# Nanobody variants against cyanobacterial NblA

The target is NblA, a small cyanobacterial protein involved in degrading light-harvesting phycobilisomes.

Target sequence: MNDLSLAPDLSEVFAKVSSSGRMTLQDCQHLRTVLLENQISDEEKQAIDRLLYAIRLGRIQVIEEPHA

Starting nanobody (VHH, 121 residues): EVQLVESGGRLVRTGGSLRLSCAASGRTFDIILVGWFRQAPGKEREVVAAINALFGETWHADFVKGRFTISRDNAKNTVYLQMNSLKPEDTAVYYCAAVAFTSPSRTSRYWGQGTQVTVSS

Backbone model:
């Protein structure tokens, strides 16, 4: 699979979701804040949009942040 | 589409308070995130606060924590920025922005026209 050209923290979120089907509320807020600042590539934007839509549909479980 | 109109910007004294409003119209159900930005003369635009429409979670930049609070009134499709303990460095044009779905799995960012806040010594 060709890796997405994402910032390192976004790549970690994608890897976590791909392996577990879950993301934290903090991860979700981070992705949405990135969209507000628009500091990402078109490819990264499209990937984030699909994640946000999957969350809206209930296909990805959003969980509380684990302990630090 | 989505239209955003800011209001409430005016001149206030240092230490004063002000509430900004961002009224949304159009396809407001599709909004997933609303944020406040500001731009001071000669500076880059910076995000001040954001609210997640899906979960109601809020975020505030460190430079405004404890002084500014973002909130929303879903019945009026309006997001607020309560600004307390204002300082001259808060002087800027404040912009409302929203991220909304425009089609399945596609979002776009929308901007208001801005409202001027001036904090005098």
């Amino acid at each position: 699979m060709n890796d997405l050209s994402l910032a390192p923290d976004l790549s970690e979120v994608f890897a976590k979701v791909s392996s577990s089907g879950r993301m934290t509320l903090q991860d979700c807020q981070h992705l949405r804040t990135v969209l507000l600042e628009n500091q990402i590539s078109d490819e990264e934007k499209q990937a984030i949009d699909r994640l946000l839509y999957a969350i809206r549909l209930g296909r990805i479980q959003v969980i509380e942040e684990p302990h630090a | 589409e989505v239209q955003l109109v800011e209001s409430g910007g005016r001149l206030v004294r240092t230490g004063g308070s002000l509430r900004l409003s961002c009224a949304a119209s159009g396809r407001t159900f599709d909004i997933i995130l609303v944020g406040w930005f500001r731009q001071a003369p000669g500076k880059e635009r910076e995000v001040v606060a954001a609210i997640n429409a899906l979960f109601g979670e809020t975020w505030h930049a460190d430079f405004v924590k404890g002084r500014f609070t973002i909130s929303r009134d879903n019945a009026k499709n309006t997001v607020y920025l309560q600004m307390n303990s204002l300082k001259p460095e808060d002087t800027a044009v404040y912009y409302c922005a929203a991220v909304a779905f425009t089609s399945p799995s596609r979002t776009s960012r929308y901007w208001g026209q801005g409202t001027q806040v001036t904090v005098s010594s």

The site is mostly helical, spanning target Leu25 to Asn38 and Lys45 to Arg56. Numbering runs sequentially along each chain and follows no antibody scheme. Residues belong to the binder unless marked as the target's.

In the starting model, Leu33, Phe37 and Val99 gather around target Leu36, Phe101 lies against target Leu52, Tyr53 and Arg56, and Asp30 forms a salt bridge with that arginine. None of these binders has been made or assayed, so structures and binding outcomes alike are predictions. Each candidate is built on and compared with the reference, the best design so far.

## 1. Phe55 to Tyr, Ser105 to Ile

In this variant, predicted recognition of the target is far poorer. In the reference, Phe55 rests on target Leu25, and Ser105 on target Arg50 and Tyr53. The candidate has no reliable placement, so the cost of the added hydroxyl cannot be separated from that of the branched isoleucine.

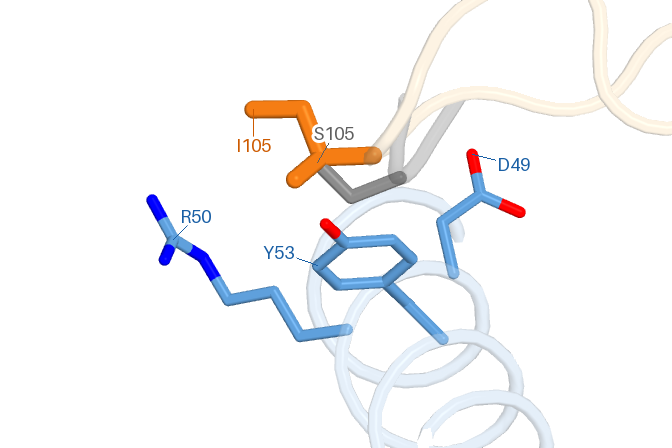
Ser105 to Ile near target Asp49, Arg50 and Tyr53, with the old side chain gray, the new one orange and target residues blue. These views use one predicted model apiece and draw its polar contacts as dashes; the text goes by what most predictions agree on, which may be fewer bonds.

## 2. Ser105 to Pro, Arg109 to Lys

These changes do essentially nothing to predicted binding, and the reference stays. Pro105 keeps serine's contacts with target Arg50 and Tyr53. Lys109 loses target Asn38 but still hydrogen-bonds to the backbone of target Leu36, suggesting that another long, positive donor can serve in this setting.

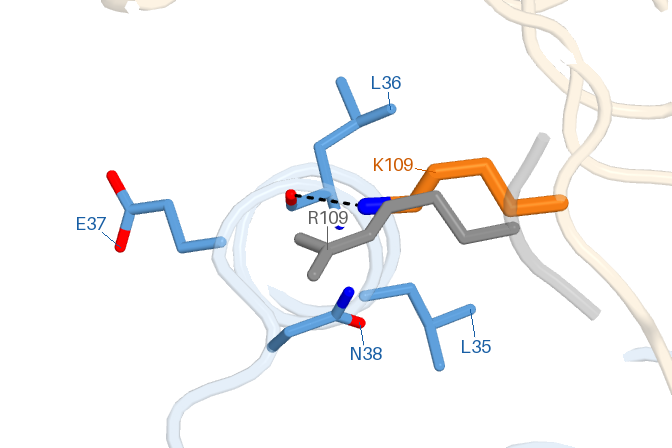
Arg109 to Lys beside target Leu35 through Asn38.

## 3. Leu33 to Trp, Asn52 to Tyr

With these changes, modelled binding comes out far weaker than for the reference. Leu33 in CDR1 sits against target Arg32 and Leu36, while Asn52 in CDR2 hydrogen-bonds to the same arginine. Two large rings may overcrowd this patch, though the candidate's position is too uncertain to tell.

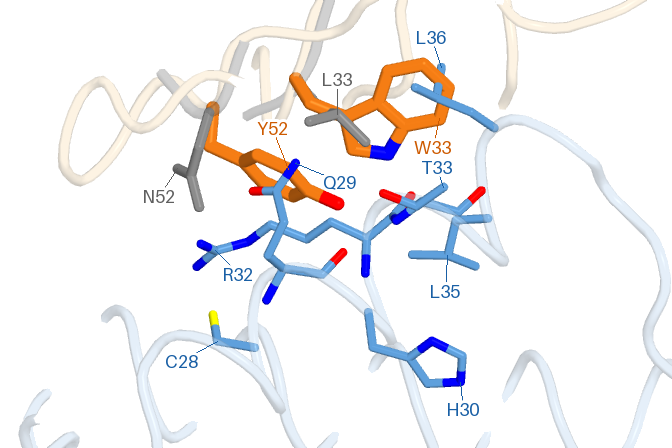
Leu33 to Trp and Asn52 to Tyr, laid onto the reference pose near target Gln29, Arg32 and Leu36.

## 4. Phe101 to Tyr, Thr107 to Ser

This candidate is predicted to bind far more weakly than the reference. Tyrosine adds a hydroxyl to the ring facing target Leu52, Tyr53 and Arg56. Serine removes a methyl from a residue that hydrogen-bonds to target Lys45 and Asp49. Burying the new hydroxyl could be costly, but no dependable complex emerges to show it.

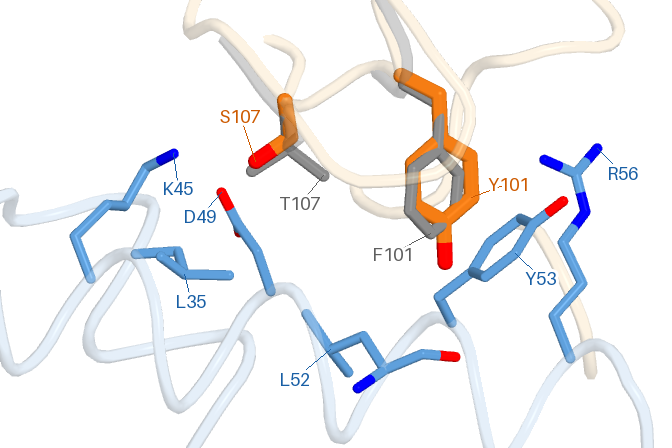
Phe101 to Tyr and Thr107 to Ser, laid onto the reference pose near target Lys45, Asp49, Leu52 and Tyr53.

## 5. Phe101 to His, Ser105 to Val

Introducing this pair sharply decreases predicted affinity. Both original CDR3 residues lean on target Tyr53, and their replacements cannot be placed with confidence. Histidine is smaller and more polar than phenylalanine and may cover this surface poorly, although valine could also contribute.

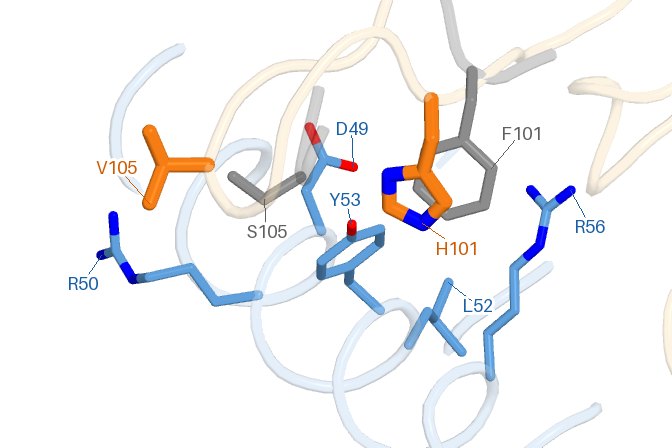
Phe101 to His and Ser105 to Val near target Arg50, Leu52, Tyr53 and Arg56.

## 6. Leu33 to Asn, Ser105 to Tyr

Computed recognition of the target is poorer in this variant. Asparagine puts an amide where leucine meets target Arg32 and the nonpolar Leu36, and tyrosine adds bulk beside target Arg50 and Tyr53. Either could be unfavorable, and the new contacts are unresolved.

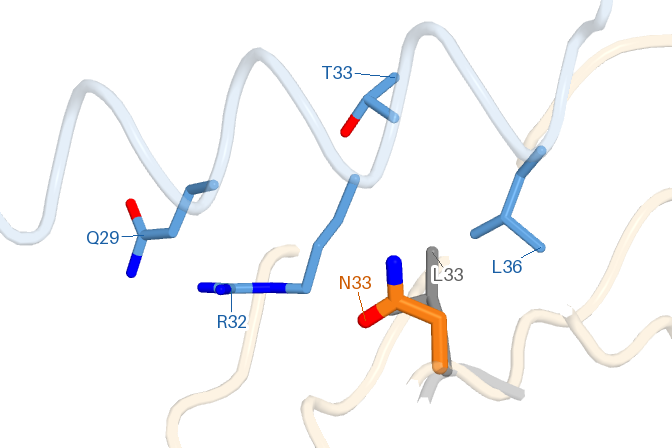
Leu33 to Asn near target Arg32, Thr33 and Leu36.

## 7. Leu54 to Trp, Thr107 to Ser

The effect of this pair is a large reduction in predicted binding. Leu54 lies against target Arg32, where tryptophan may be too bulky. Serine retains the hydroxyl that Thr107 presents to target Lys45 and Asp49, but without a trustworthy pose neither change can be singled out.

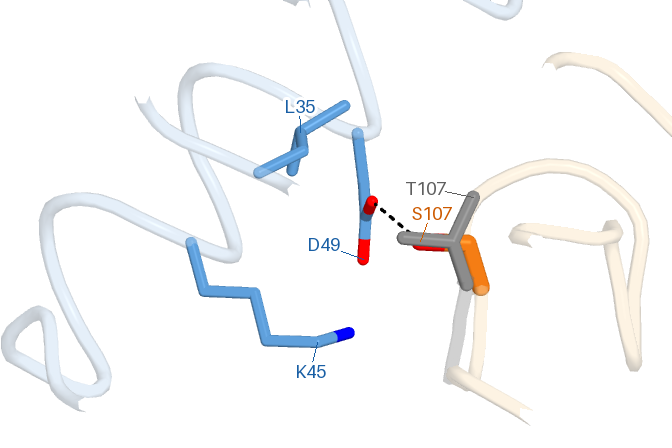
Thr107 to Ser near target Leu35, Lys45 and Asp49.

## 8. Glu57 to Thr, Ser105 to Gly

With these changes, predicted binding comes out weaker than for the reference. Glu57 reaches target Leu25, which the shorter, branched threonine might fit less well. Glycine removes the side chain facing target Arg50 and Tyr53. The model settles on no clear arrangement, leaving the cause open.

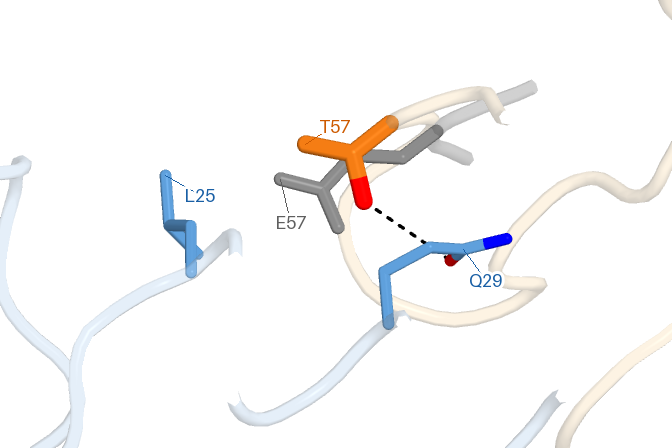
Glu57 to Thr near target Leu25 and Gln29.

## 9. Phe29 to Glu, Arg106 to Thr

This candidate is expected to bind more weakly than the reference. Phe29 only grazes target Arg56, as Arg106 does target Asp49, and the candidate has no reliable pose. Such marginal contacts do not explain the loss.

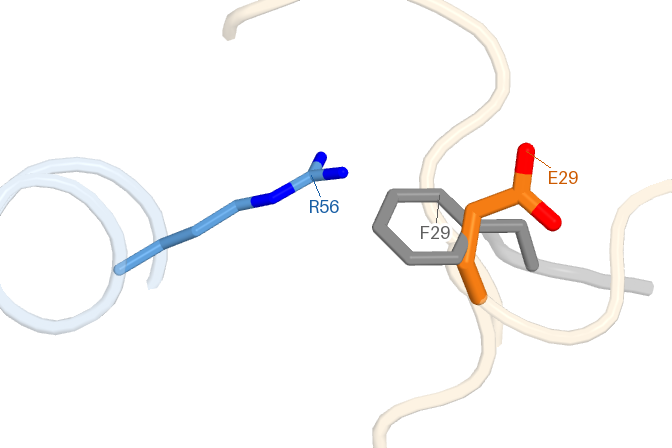
Phe29 to Glu beside target Arg56.

## 10. Leu33 to Val, Ser105 to Gly

Introducing these changes greatly increases predicted affinity, and this candidate becomes the reference. Val33 keeps leucine's contacts with target Arg32 and Leu36, while Gly105 now only brushes target Asp49, Arg50 and Tyr53. Elsewhere, Ile32 gains contact with target Arg32, Arg109 adds a hydrogen bond to the backbone of target Glu37, and Glu57 leaves target Leu25.

Smaller side chains may let the loops seat better. Gly105 also appears in the weaker candidate 8, which hints that valine matters, but neither change is tested alone.

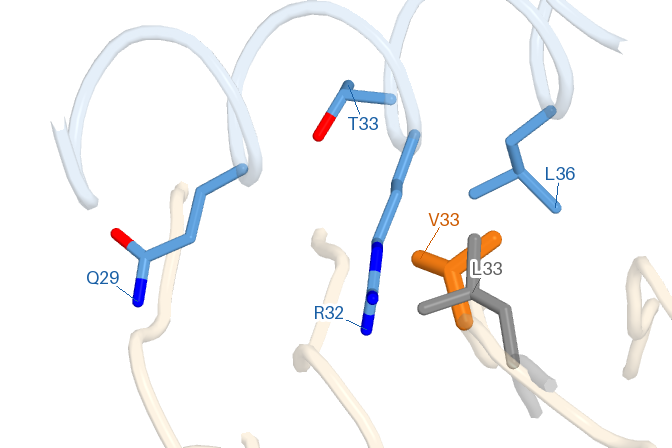
Leu33 to Val near target Arg32, Thr33 and Leu36.

## 11. Arg106 to Tyr, Arg109 to Pro

In this variant, modelled recognition is far poorer. Arg106 scarcely meets target Asp49, whereas Arg109 hydrogen-bonds to the backbone of target Leu36 and Glu37. Proline cannot donate those bonds and restricts the loop, making it the likelier cause, though the new complex is undetermined.

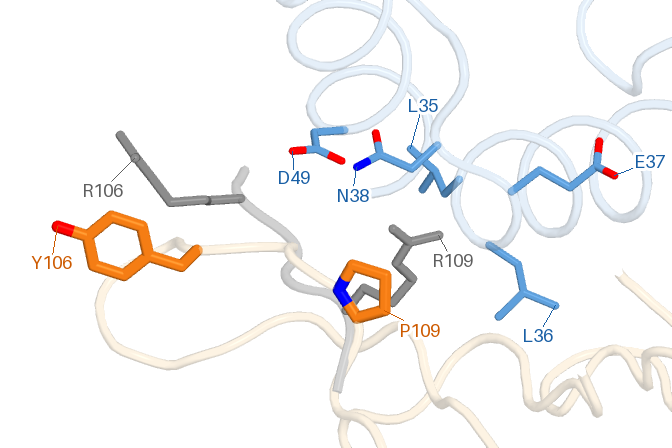
Arg106 to Tyr and Arg109 to Pro, laid onto the reference pose near target Leu36, Glu37, Asn38 and Asp49.

## 12. Asn52 to Asp, Arg109 to Lys

Relative to the reference, this pair greatly reduces predicted binding. Asn52 touches target Gln29 and Arg32, and Asp52 forms a salt bridge with the latter. Thr58 and Trp59 gain contacts with target Gln29. However, Lys109 holds only target Leu36, losing Glu37 and Asn38, and Ile32 leaves target Arg32.

Lysine is tolerated in candidate 2, but that reference has no bond to target Glu37 to lose. Either this difference or Asp52 could account for the drop, which the new salt bridge does not prevent.

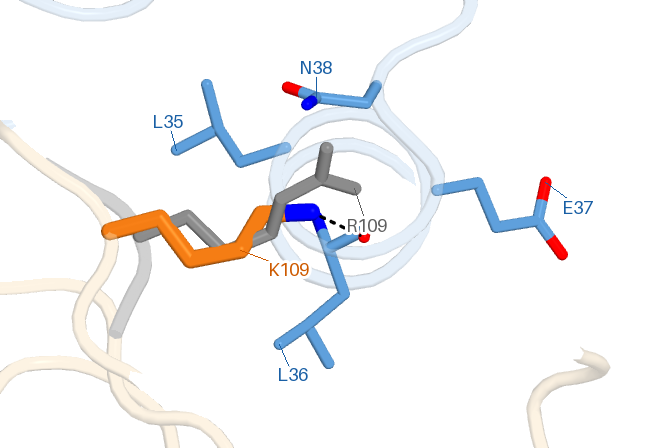
Arg109 to Lys near target Leu36, Glu37 and Asn38.

## 13. Ala50 to Ser, Pro104 to Tyr

With these changes, computed binding comes out weaker than for the reference. Ser50 turns a faint contact with target Thr33 into a hydrogen bond. Pro104 rests on target Tyr53, but Tyr104 finds no lasting partner. Losing proline's packing or rigidity may outweigh the added bond.

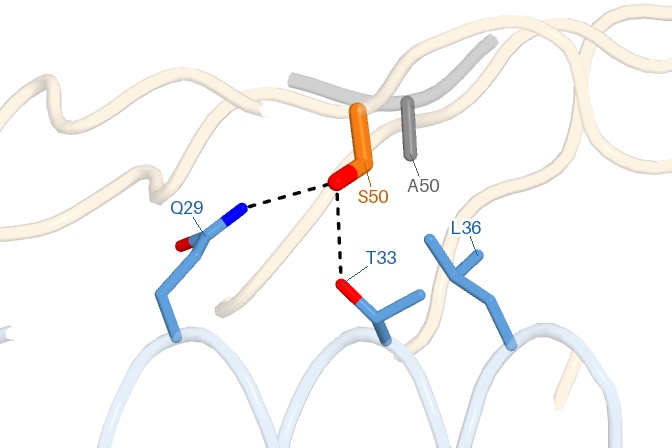
Ala50 to Ser near target Gln29, Thr33 and Leu36.

## 14. Val99 to Tyr, Gly105 to Met

This candidate is predicted to bind far more weakly than the reference. Val99 fits against target Leu35 and Leu36, and Gly105 skims target Asp49, Arg50 and Tyr53. Both replacements are much larger, so crowding is plausible, although no convincing pose confirms it.

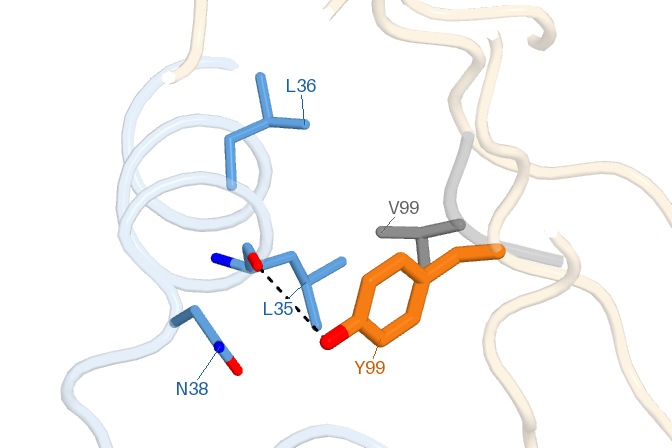
Val99 to Tyr near target Leu35, Leu36 and Asn38.

## 15. Glu57 to Asp, Arg106 to Ala

Introducing this pair strongly decreases expected affinity. In the current reference, Glu57 lies against target Gln29, and Arg106 hardly reaches target Asp49. Aspartate shortens the acid's reach and alanine removes a positive charge. The new contacts are uncertain, and the old ones do not explain so large a loss.

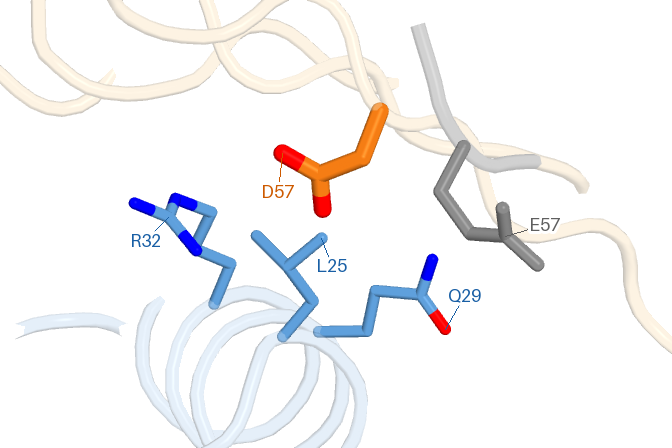
Glu57 to Asp near target Leu25, Gln29 and Arg32.

## 16. Leu54 to Asp, Thr107 to Ser

Predicted recognition is better in this variant, and both changes carry forward. Leu54 only grazes target Arg32, whereas Asp54 forms salt bridges with both target Arg32 and Arg56. Ser107 keeps the hydrogen bonds to target Lys45 and Asp49 but loses threonine's packing. Target Arg56 gives up its bridge to Asp30 and gains backbone hydrogen bonds with the binder's Phe29 and Ile31, while Phe55 reaches target Cys28.

An acid between two arginines is a plausible source of the gain, though it is not isolated. Serine's presence here suggests that its partner changes may explain the losses in candidates 4 and 7.

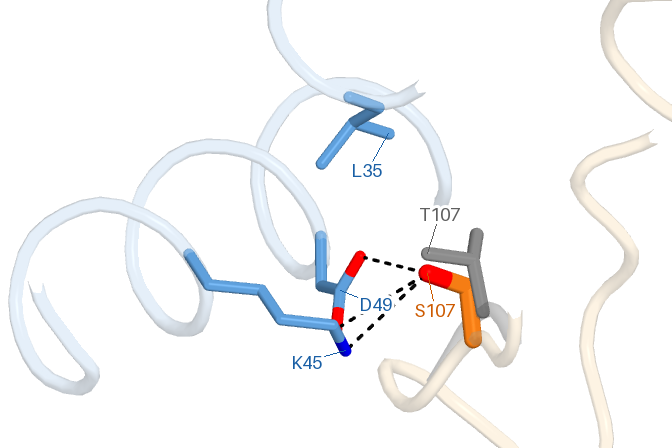
Thr107 to Ser beside target Leu35, Lys45 and Asp49.

## 17. Glu57 to Ser, Trp59 to Asn

This pair improves predicted binding, and the candidate becomes the reference. Glu57 rests on target Leu25 and Gln29; Ser57 keeps the first contact and hydrogen-bonds to the second. Trp59 makes little contact with target Gln29 and Thr33, whereas Asn59 hydrogen-bonds to both. Short, neutral polar groups appear to suit this polar stretch of helix, though their separate contributions are unknown.

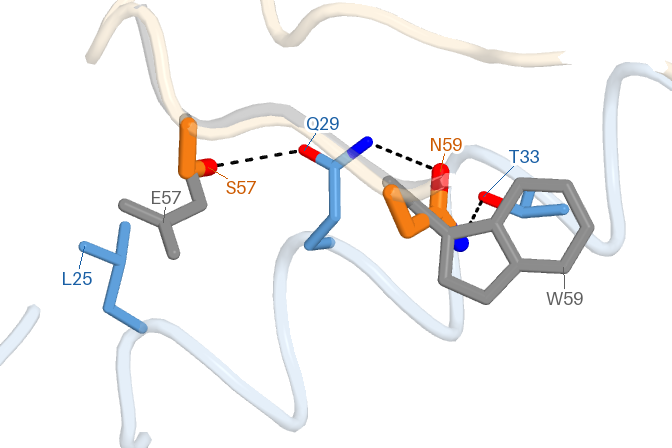
Glu57 to Ser and Trp59 to Asn near target Leu25, Gln29 and Thr33.

## 18. Asn52 to Trp, Arg109 to Asn

With these changes, modelled binding comes out far weaker than for the reference. Trp52 spreads across target Cys28, Arg32 and Leu52 but lacks asparagine's hydrogen bond to the arginine. Asn109 bonds to the backbone of target Leu35 instead of Leu36 and Glu37.

Ile32 and Ser57 exchange contacts for new ones, and Phe101 gains packing on target Arg56, but Asp54 loses its bridge to target Arg32. The extra packing apparently cannot offset the disturbed polar network.

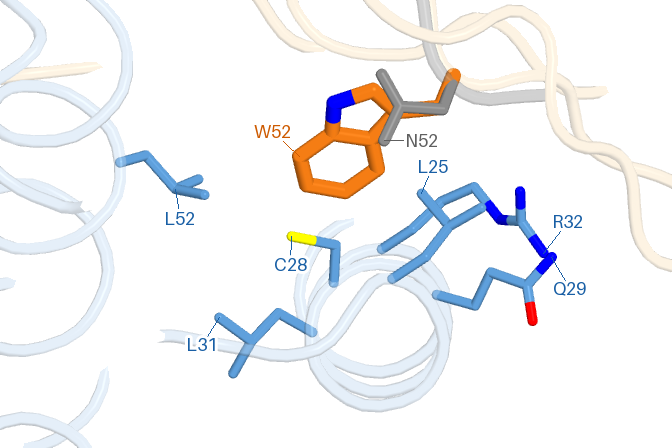
Asn52 to Trp near target Cys28, Gln29, Arg32 and Leu52.

## The resulting design

Candidate 17 is the best overall and is predicted to bind far better than the start, with a confidently modelled interface. It carries Leu33 to Val, Leu54 to Asp, Glu57 to Ser, Trp59 to Asn, Ser105 to Gly and Thr107 to Ser.

Final sequence: EVQLVESGGRLVRTGGSLRLSCAASGRTFDIIVVGWFRQAPGKEREVVAAINADFGSTNHADFVKGRFTISRDNAKNTVYLQMNSLKPEDTAVYYCAAVAFTSPGRSSRYWGQGTQVTVSS

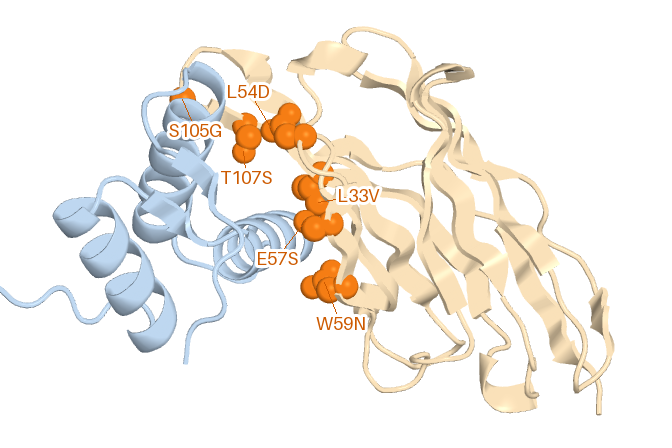
The whole final complex, with the target pale blue, the binder pale orange and side chains that differ from the start as orange spheres.

## What NblA wants from a binder

The predictions favor compact nonpolar side chains at positions 33 and 99, which join framework Phe37 around target Leu36. Aromatic rings cover two other patches: Phe55 meets target Leu25, Cys28, Ile55 and Val62, and Phe101 meets target Leu52 and Tyr53, with Pro104 also against that tyrosine.

In CDR2, the favored combination is an acid at 54 between target Arg32 and Arg56, asparagine at 52, and short, neutral hydrogen-bonding residues at 57 and 59 facing target Gln29 and Thr33. In CDR3, it is glycine at 105 (together with Val33), a small hydroxyl-bearing residue at 107 for target Lys45 and Asp49, and arginine at 109 to reach the backbone of target Leu36 and Glu37.

The predictions disfavor candidates with large rings at 33, 52, 54, 99 or 104, bulky or branched residues at 105, more polar rings at 55 or 101, or proline or asparagine at 109. Because every candidate carries two changes, these preferences are inferred from pairs. An added hydrogen bond or salt bridge is best weighed against the contacts lost alongside it.